# Antibody Fv variants against regucalcin

The target is regucalcin from Cherax quadricarinatus, possibly a single domain of it: MPDGMTIDIDGNLWVACFFGRQVICVDPKEAKVIRKIAIPSKNVTSVCWGGKDYSTLYVTSGALMTTPEERAAYPSSGGTFAVTGLGTKGTPPVNYKVNLDKLK

The starting Fv, numbered sequentially along its heavy (H:) and light (L:) chains, is: VH: QVQLQQSGAELVRPGTSVKISCKASGYTFAYYFLGWVKQRPGHGLEWIGDILPIYGFINYNEKFKGKATLTADTSSSTAYMQLSSLTSEDSAVYFCATEMGIEIYWGQGTTLTVSS VL: DIQMTQSSSSFSVSLGDRTTITCKASEDIGTFLAWFQQKPGNAPRLLISGASTLATGVPSRFSGSGSGKDYTLSITSLQTEDVATYYCQQYYRLPYTFGGGTKLEIK

Co-folded model of the target and the binder:
């Protein structure tokens, strides 16, 4: 699933804002933004948790539809950013043991 | 060039309402948070709230809930803040500001004077 | 809400001196701390974001440091144009909050 959002252990959503040069954190129960993380790239495409104890938010970015001036201002466009120190973390990926021996 | 142009100074009576505008140019208005900040002598800077037009998110500092109402008109690239039930405590300079990644751009400020 | 405290409300300093302005957060805000400069009649100007990253166009005599709860803005070789009020601001979570400001004056 290409996914511009992920969830942390407190149940809050982290959303990539494609044109907004940022990731936002939303409390889904109150439907309000509680944090904003600036990303030095024009296009912010996806977020996921990783690193030690899943405490690093990895943020991918794109250079799609950038002008030469925008690329000079945001030279890391198209890269992946590692955001630490957020005071929260994700969960390990859910690994289902799938028995694919269905052809029997 | 990013520019935020605010409406002019206001002199109003207590108990009334006022609507301050902030017209944006030089960027795509709908994509970025536009916030409002109050400044009174002796009280420093207070964040009132912000709006993200493309998704319709509006966030208020609890201190200003019921006092401030934030709206935005994407067709005119203009944000508005309405202040209601005005008292002398609302006399201040009000700034709009837009957050564009790590950069922040400010309006010139709007002085509101509430006088009987 | 996260409270931001600037313990000194004003300093008188001599031109060319080094000065530091401090800011304390009521809880751990990591490096989600900005410094703003404001001169009378003007909007605030961003100097530092991320506790230590200079904003575009800010002279290198400004620097910031700190993490967790304690932060410092330093100005080396103070110039006349540095006379202003300086505010710290946390942006760790909403609502954003500012310190009370520290005014620098020339002695």
């Amino acid at each position: 699933m290409p996914d511009g959002m992920t969830i942390d252990i407190d149940g809050n959503l982290w959303v990539a804002c494609f044109f907004g040069r940022q990731v936002i954190c939303v409390d889904p129960k109150e439907a309000k933004v509680i944090r904003k993380i600036a990303i030095p790239s024009k296009n912010v495409t996806s977020v996921c948790w990783g690193g030690k104890d899943y405490s690093t938010l990895y943020v991918t970015s794109g250079a799609l539809m950038t002008t030469p001036e925008e690329r000079a201002a945001y030279p890391s466009s198209g890269g992946t950013f590692a955001v630490t120190g957020l005071g929260t973390k994700g969960t390990p990926p859910v690994n289902y043991k799938v028995n694919l021996d269905k052809l029997k | 060039q990013v520019q935020l142009q605010q409406s002019g100074a206001e002199l109003v009576r207590p108990g009334t309402s006022v609507k301050i505008s902030c017209k944006a140019s030089g960027y795509t208005f709908a994509y970025y948070f536009l916030g409002w900040v109050k400044q009174r002598p002796g009280h420093g800077l207070e964040w009132i709230g912000d709006i993200l037009p493309i998704y319709g998110f509006i966030n208020y500092n609890e201190k200003f809930k019921g006092k401030a109402t934030l709206t935005a008109d994407t067709s005119s690239s203009t944000a508005y803040m309405q202040l209601s039930s005005l008292t002398s405590e609302d006399s201040a300079v009000y700034f709009c500001a837009t957050e564009m990644g790590i950069e922040i751009y400010w309006g010139q400020g709007t002085t509101l004077t509430v006088s009987s | 809400d996260i409270q931001m405290t600037q313990s000194s409300s004003s300093f008188s300093v001599s031109l060319g001196d080094r000065t530091t302005i401090t800011c304390k957060a009521s809880e751990d805000i990591g490096t989600f701390l900005a410094w703003f400069q404001q001169k009378p009649g003007n909007a605030p100007r961003l100097l530092i974001s991320g506790a230590s990253t200079l904003a575009t166009g800010v002279p290198s005599r400004f620097s910031g440091s700190g993490s967790g709860k304690d932060y410092t803005l330093s100005i080396t070789s103070l110039q006349t144009e540095d006379v202003a009020t300086y505010y710290c601001q946390q942006y760790y979570r909403l609502p954003y909050t500012f310190g009370g400001g520290t005014k620098l004056e020339i002695k």

Nothing here is measured in a lab; every structure and outcome is a computational prediction.

## 1. L:Leu94→Ser

The L:Leu94→Ser variant shows essentially unchanged predicted binding. In CDR-L3, leucine lies against target Val33, Ile34 and Lys36. Serine keeps only the Ile34 contact, including a hydrogen bond between the two backbones. That bond needs no particular side chain, which may explain the tolerance. The starting Fv remains the working design.

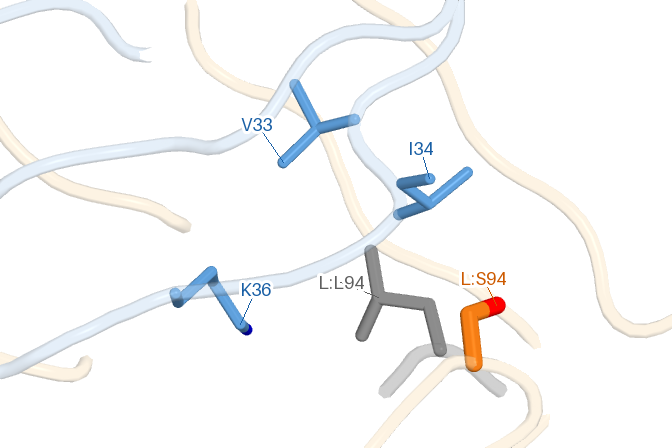
L:Leu94→Ser beside target Val33, Ile34 and Lys36, with the old side chain gray, the new one orange and target residues blue. Only one of the repeated predictions is pictured each time, with dashes for its possible hydrogen bonds; the discussion ignores those that don't recur across predictions.

## 2. H:Leu52→Phe

Think of H:Leu52→Phe as an upgrade to predicted binding. This CDR-H2 leucine has no stable target contact, whereas phenylalanine reaches target Cys17 and Gly20. Its flat ring plausibly suits the backbone that glycine leaves exposed.

Neighbors engage the same loop: H:Tyr31 and H:Tyr55 hydrogen-bond to the backbones of Gly20 and Phe18, respectively, and H:Ile54 meets Phe19. H:Phe33 and H:Asn59 lose hold of target Val33. The substitution joins the working design.

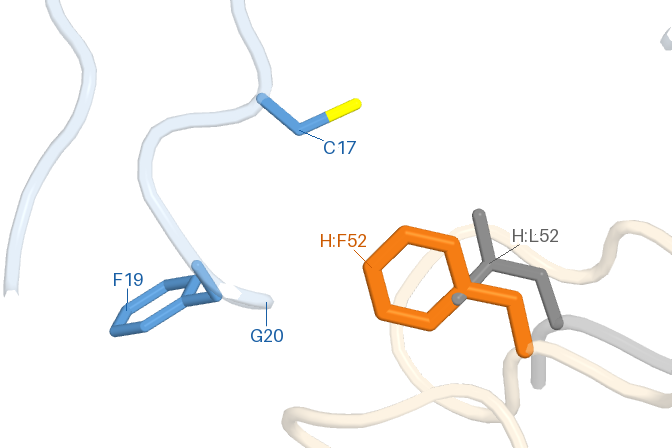
H:Leu52→Phe with target Cys17, Phe19 and Gly20.

## 3. H:Ala30→Glu

With H:Ala30→Glu, the Fv is predicted to bind about as tightly as the working design. Neither residue at this CDR-H1 position makes lasting contact with the target, so the added charge apparently finds no partner. H:Tyr55 loses its hydrogen bond to target Phe18 at no evident cost. Alanine stays.

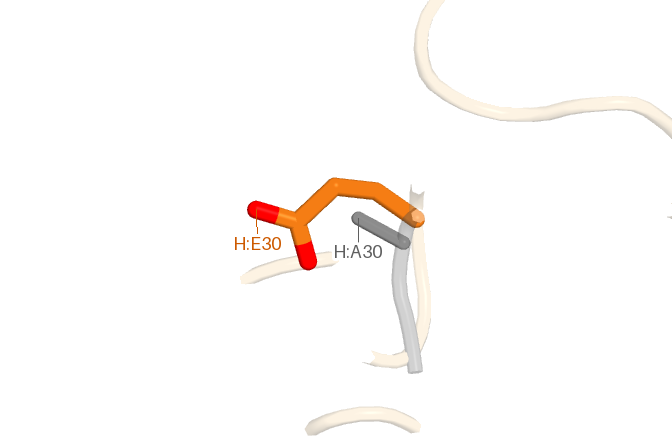
H:Ala30→Glu, with no target residue near enough to draw.

## 4. H:Pro53→Leu

With H:Pro53→Leu, predicted affinity increases. Neither side chain engages the target, so the effect is probably indirect: replacing a rigid proline may let CDR-H2 settle differently.

H:Phe33 regains target Val33, and H:Phe57 picks up Val26 and Ala31, all on strands. Meanwhile, H:Tyr31 and H:Phe52 release Gly20, and H:Ile54 releases Phe19. Leucine is carried forward.

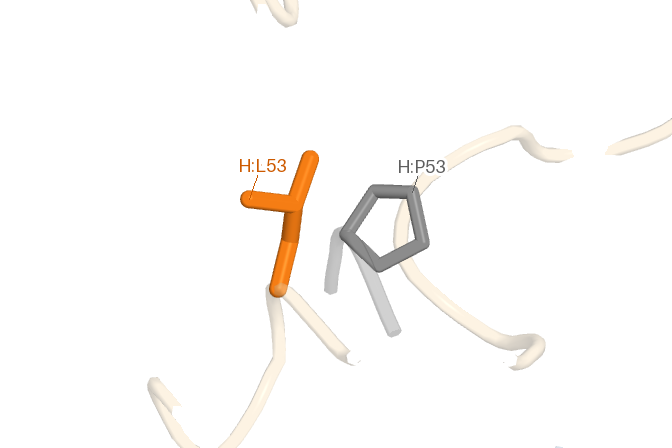
H:Pro53→Leu, with no target residue in range.

## 5. L:Ala55→Gln

The L:Ala55→Gln variant shows better predicted binding. This CDR-L2 position has no steady contact before or after. Elsewhere, the three contacts with target Phe19 and Gly20 that the previous variant lost all return, while H:Phe57 leaves Ala31 and L:Leu94 leaves Lys36. The restored contacts may account for the gain, though how glutamine brings them about is unclear. It enters the working design.

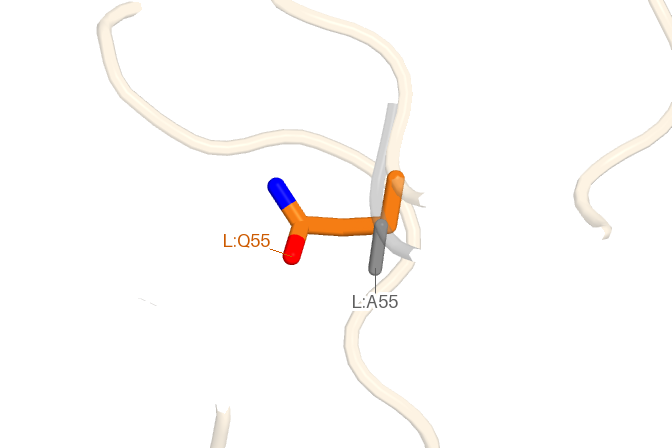
L:Ala55→Gln, with no target residue close enough to show.

## 6. L:Leu94→Arg

Think of L:Leu94→Arg as a major downgrade to predicted binding. Leucine sits against target Val33 and Ile34, but the arginine variant cannot be placed reliably on the target, so its contacts are unknown. A long, positive side chain may both crowd this strand and be repelled by target Arg35 and Lys36. Leucine is retained.

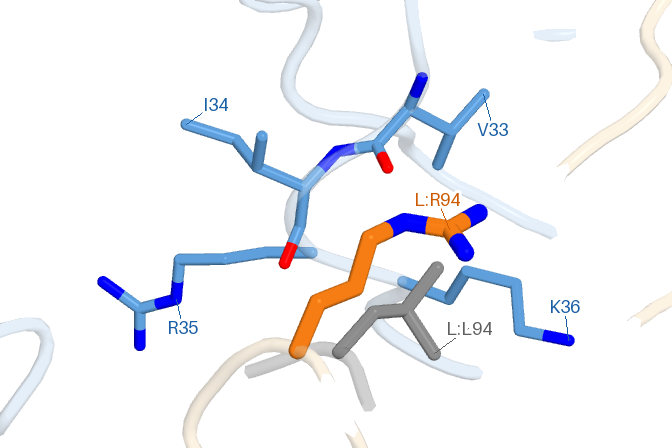
L:Leu94→Arg laid onto the earlier design's pose, with target Val33, Ile34, Arg35 and Lys36.

## 7. H:Tyr31→Gly

H:Tyr31→Gly gives a looser predicted binder than the working design. The backbone hydrogen bond from this CDR-H1 position to target Gly20 survives, but the packing against Phe19 disappears with the ring. That aromatic pairing seems to matter, although glycine may also make the loop more flexible. Tyrosine stays.

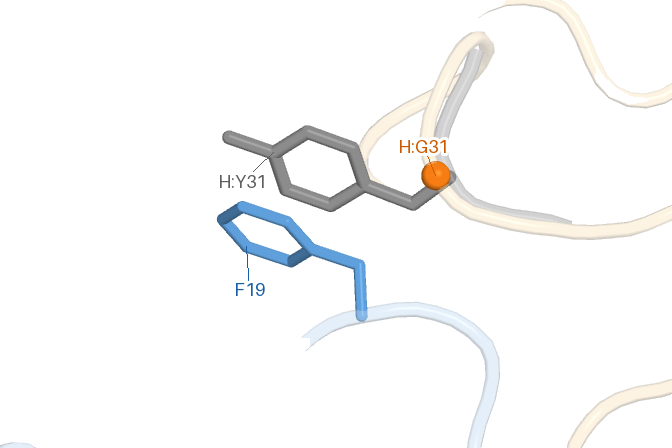
H:Tyr31→Gly next to target Phe19.

## 8. L:Tyr91→His

With L:Tyr91→His, affinity is expected to rise. Both residues at this CDR-L3 position only graze target Lys36, and no contacts change elsewhere, so the contacts do not explain the gain. Histidine becomes part of the working design.

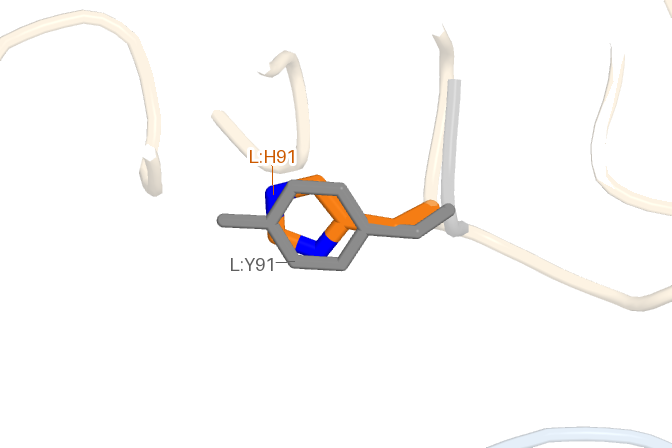
L:Tyr91→His, with no target residue drawn nearby.

## 9. L:Leu94→Phe

The L:Leu94→Phe variant shows poorer predicted binding. Phenylalanine keeps leucine's contacts with target Val33 and Ile34, including the backbone hydrogen bond, and adds Lys36. The extra contact brings no benefit. With serine tolerated earlier and both larger residues disfavored, the likeliest reading is that room beside this strand is limited. The substitution is dropped.

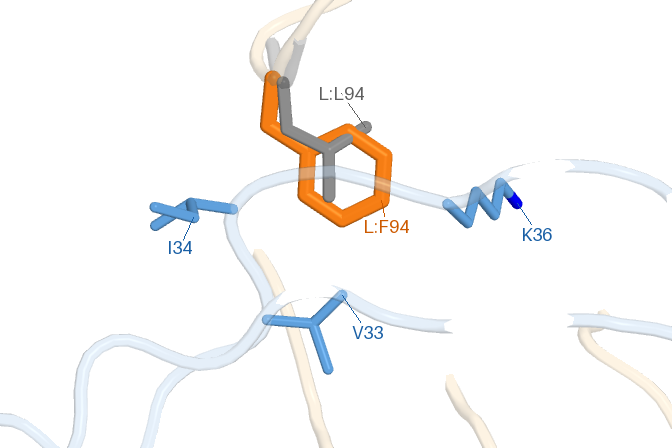
L:Leu94→Phe against target Val33, Ile34 and Lys36.

## 10. H:Gly101→Thr

Think of H:Gly101→Thr as a downgrade to modelled binding. This CDR-H3 glycine brushes target Gly20, Arg21, Gln22, Ala38 and Ile39. Threonine presses against Arg21, Pro40 and Tyr74, while the H:Met100 backbone gains a hydrogen bond to Tyr74 and H:Tyr55 packs against Phe19.

However, three CDR-H2 contacts vanish: H:Phe52 with Cys17, H:Phe57 with Val26, and H:Asn59 with the Val33 backbone. A branched side chain in this close space may nudge the heavy chain out of position. Glycine is kept.

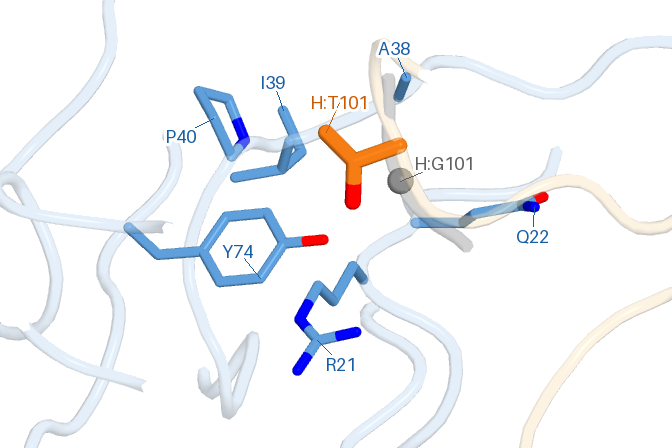
H:Gly101→Thr among target Arg21, Gln22, Ala38, Ile39, Pro40 and Tyr74.

## 11. L:Phe32→Ala

L:Phe32→Ala yields an Fv predicted to bind less tightly than the working design. The CDR-L1 ring covers target Ile37 and Leu86, and alanine reaches neither. H:Glu103 also loses its hydrogen bond to target Tyr74. Uncovering the hydrophobic pair is the probable cost, and phenylalanine remains.

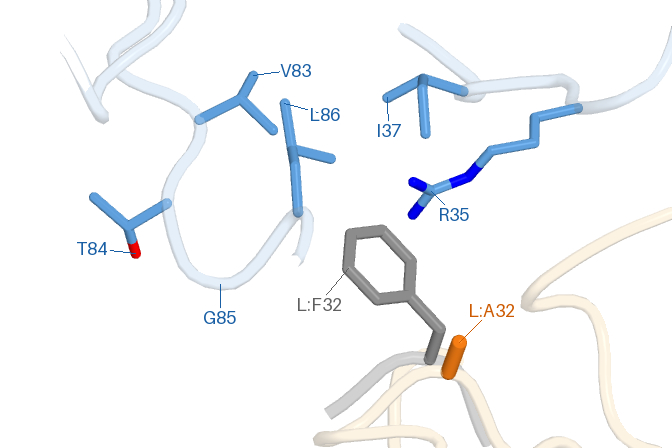
L:Phe32→Ala near target Arg35, Ile37 and the Val83–Leu86 stretch.

## 12. H:Tyr55→Ile

With H:Tyr55→Ile, predicted affinity falls sharply. In the working design, this CDR-H2 tyrosine rests on target Cys17 and hydrogen-bonds to the backbone of Phe18 and Phe19. Isoleucine, shorter and lacking a hydroxyl, loses all of this and merely skims Ile24.

H:Phe52 also slips off Gly20, while H:Phe57 gains Ala31. The target loop seems to need a polar partner as well as a ring to pack against. Tyrosine is retained.

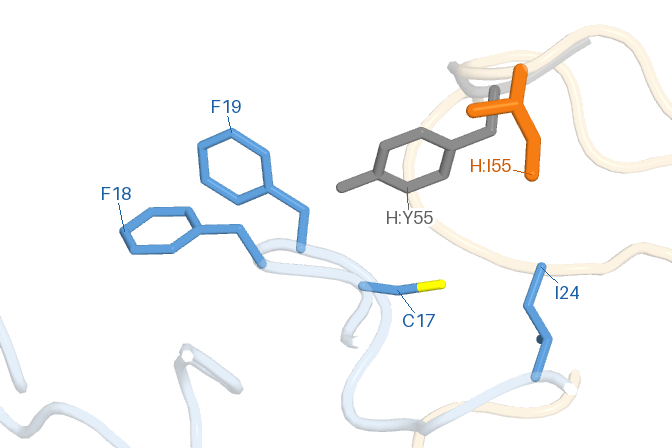
H:Tyr55→Ile with target Cys17, Phe18, Phe19 and Ile24.

## 13. H:Phe33→Val

The H:Phe33→Val variant shows weaker predicted binding. This CDR-H1 phenylalanine spans target Gln22, Ile24, Val33 and Lys36, whereas valine only just reaches Gln22 and Lys36. H:Phe52 trades Cys17 for Gln22, H:Phe57 loses Val26, and H:Asn59 loses its bond to Val33. Valine is hydrophobic too, but appears too small to bridge these strands. The working design is unchanged.

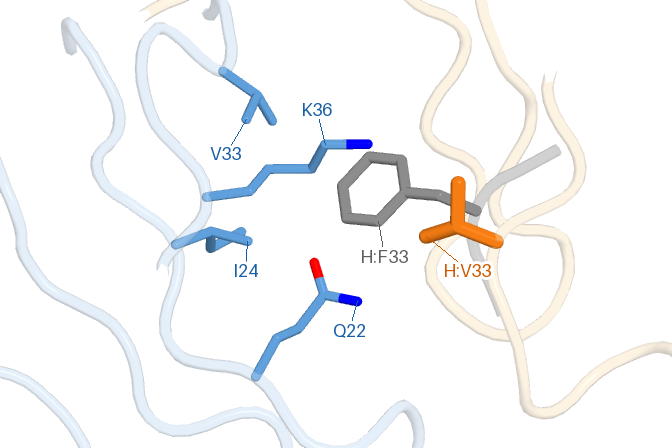
H:Phe33→Val facing target Gln22, Ile24, Val33 and Lys36.

## 14. H:Glu103→Leu

Think of H:Glu103→Leu as a large downgrade to predicted binding. This CDR-H3 glutamate hydrogen-bonds to target Tyr74, and in the starting Fv it also forms a salt bridge with Arg21. Leucine can do neither and finds no stable contact.

H:Phe33 loses Ile24 and H:Phe52 loses Cys17 and Gly20, although L:Leu94 regains Lys36. These distant changes suggest that the glutamate helps orient the whole heavy chain. It stays.

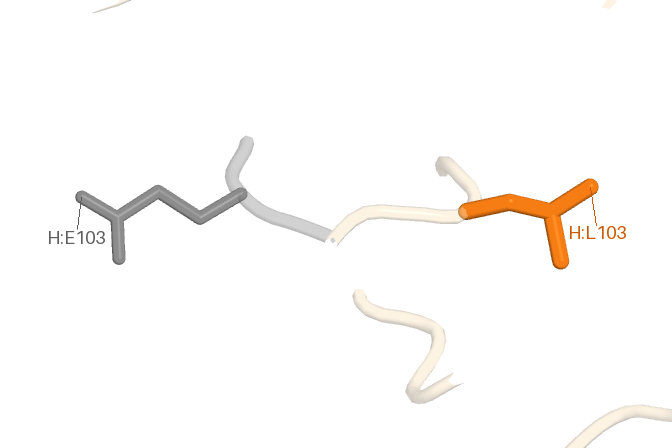
H:Glu103→Leu, with the old binder laid onto the new pose and no target residue near enough to draw.

## 15. H:Phe52→Trp

H:Phe52→Trp makes a looser predicted binder than the working design. Tryptophan keeps target Cys17 but exchanges Gly20 for Gln22 and Ile24. H:Tyr55 gains packing against Phe19, while H:Phe57 loses Val26 and H:Asn59 loses its bond to Val33. The site appears size-selective, with leucine falling short and tryptophan displacing its neighbors. Phenylalanine is kept.

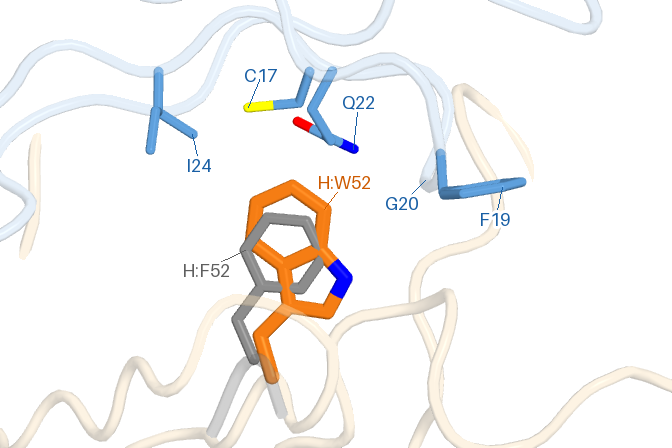
H:Phe52→Trp with target Cys17, Phe19, Gly20, Gln22 and Ile24.

## The final design

The best design overall carries H:Leu52→Phe/H:Pro53→Leu/L:Ala55→Gln/L:Tyr91→His. It is predicted to bind far better than the starting Fv, with a confidently modelled interface.

Its sequence is: VH: QVQLQQSGAELVRPGTSVKISCKASGYTFAYYFLGWVKQRPGHGLEWIGDIFLIYGFINYNEKFKGKATLTADTSSSTAYMQLSSLTSEDSAVYFCATEMGIEIYWGQGTTLTVSS VL: DIQMTQSSSSFSVSLGDRTTITCKASEDIGTFLAWFQQKPGNAPRLLISGASTLQTGVPSRFSGSGSGKDYTLSITSLQTEDVATYYCQQHYRLPYTFGGGTKLEIK

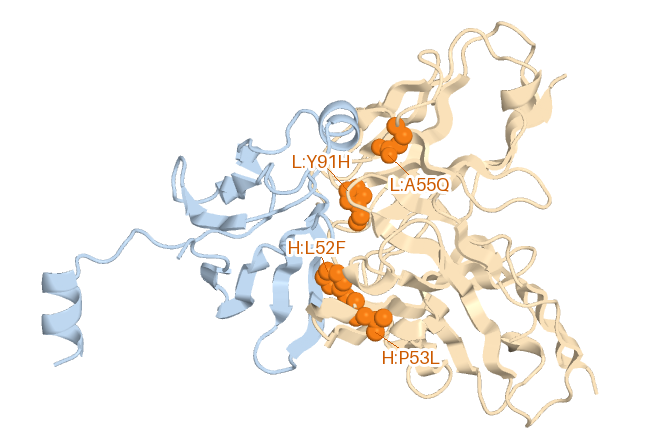
The final complex, with the target pale blue, the binder pale orange and the side chains that differ from the start as orange spheres.

## What this target wants

The predictions favor aromatic side chains around the target's Cys17–Gly20 loop: H:Tyr31 against Phe19, H:Phe52 against Cys17 and Gly20, and H:Tyr55 hydrogen-bonding to the backbone. They also favor H:Phe33 across the strands bearing Ile24 and Val33, and L:Phe32 over Ile37 and Leu86.

Acidic residues suit the polar sites. H:Glu103 bonds to target Tyr74, and H:Asp50 and H:Glu99 form salt bridges with Lys36, though no variant tests those two. Leucine at H:53, glutamine at L:55 and histidine at L:91 are also favored, apparently indirectly.

The predictions argue against shrinking the contacting aromatics or making H:Glu103 hydrophobic. They also disfavor added bulk where the fit seems close: threonine for H:Gly101, tryptophan at H:52, and phenylalanine or especially arginine at L:94, where a modest side chain and a backbone bond to target Ile34 appear sufficient.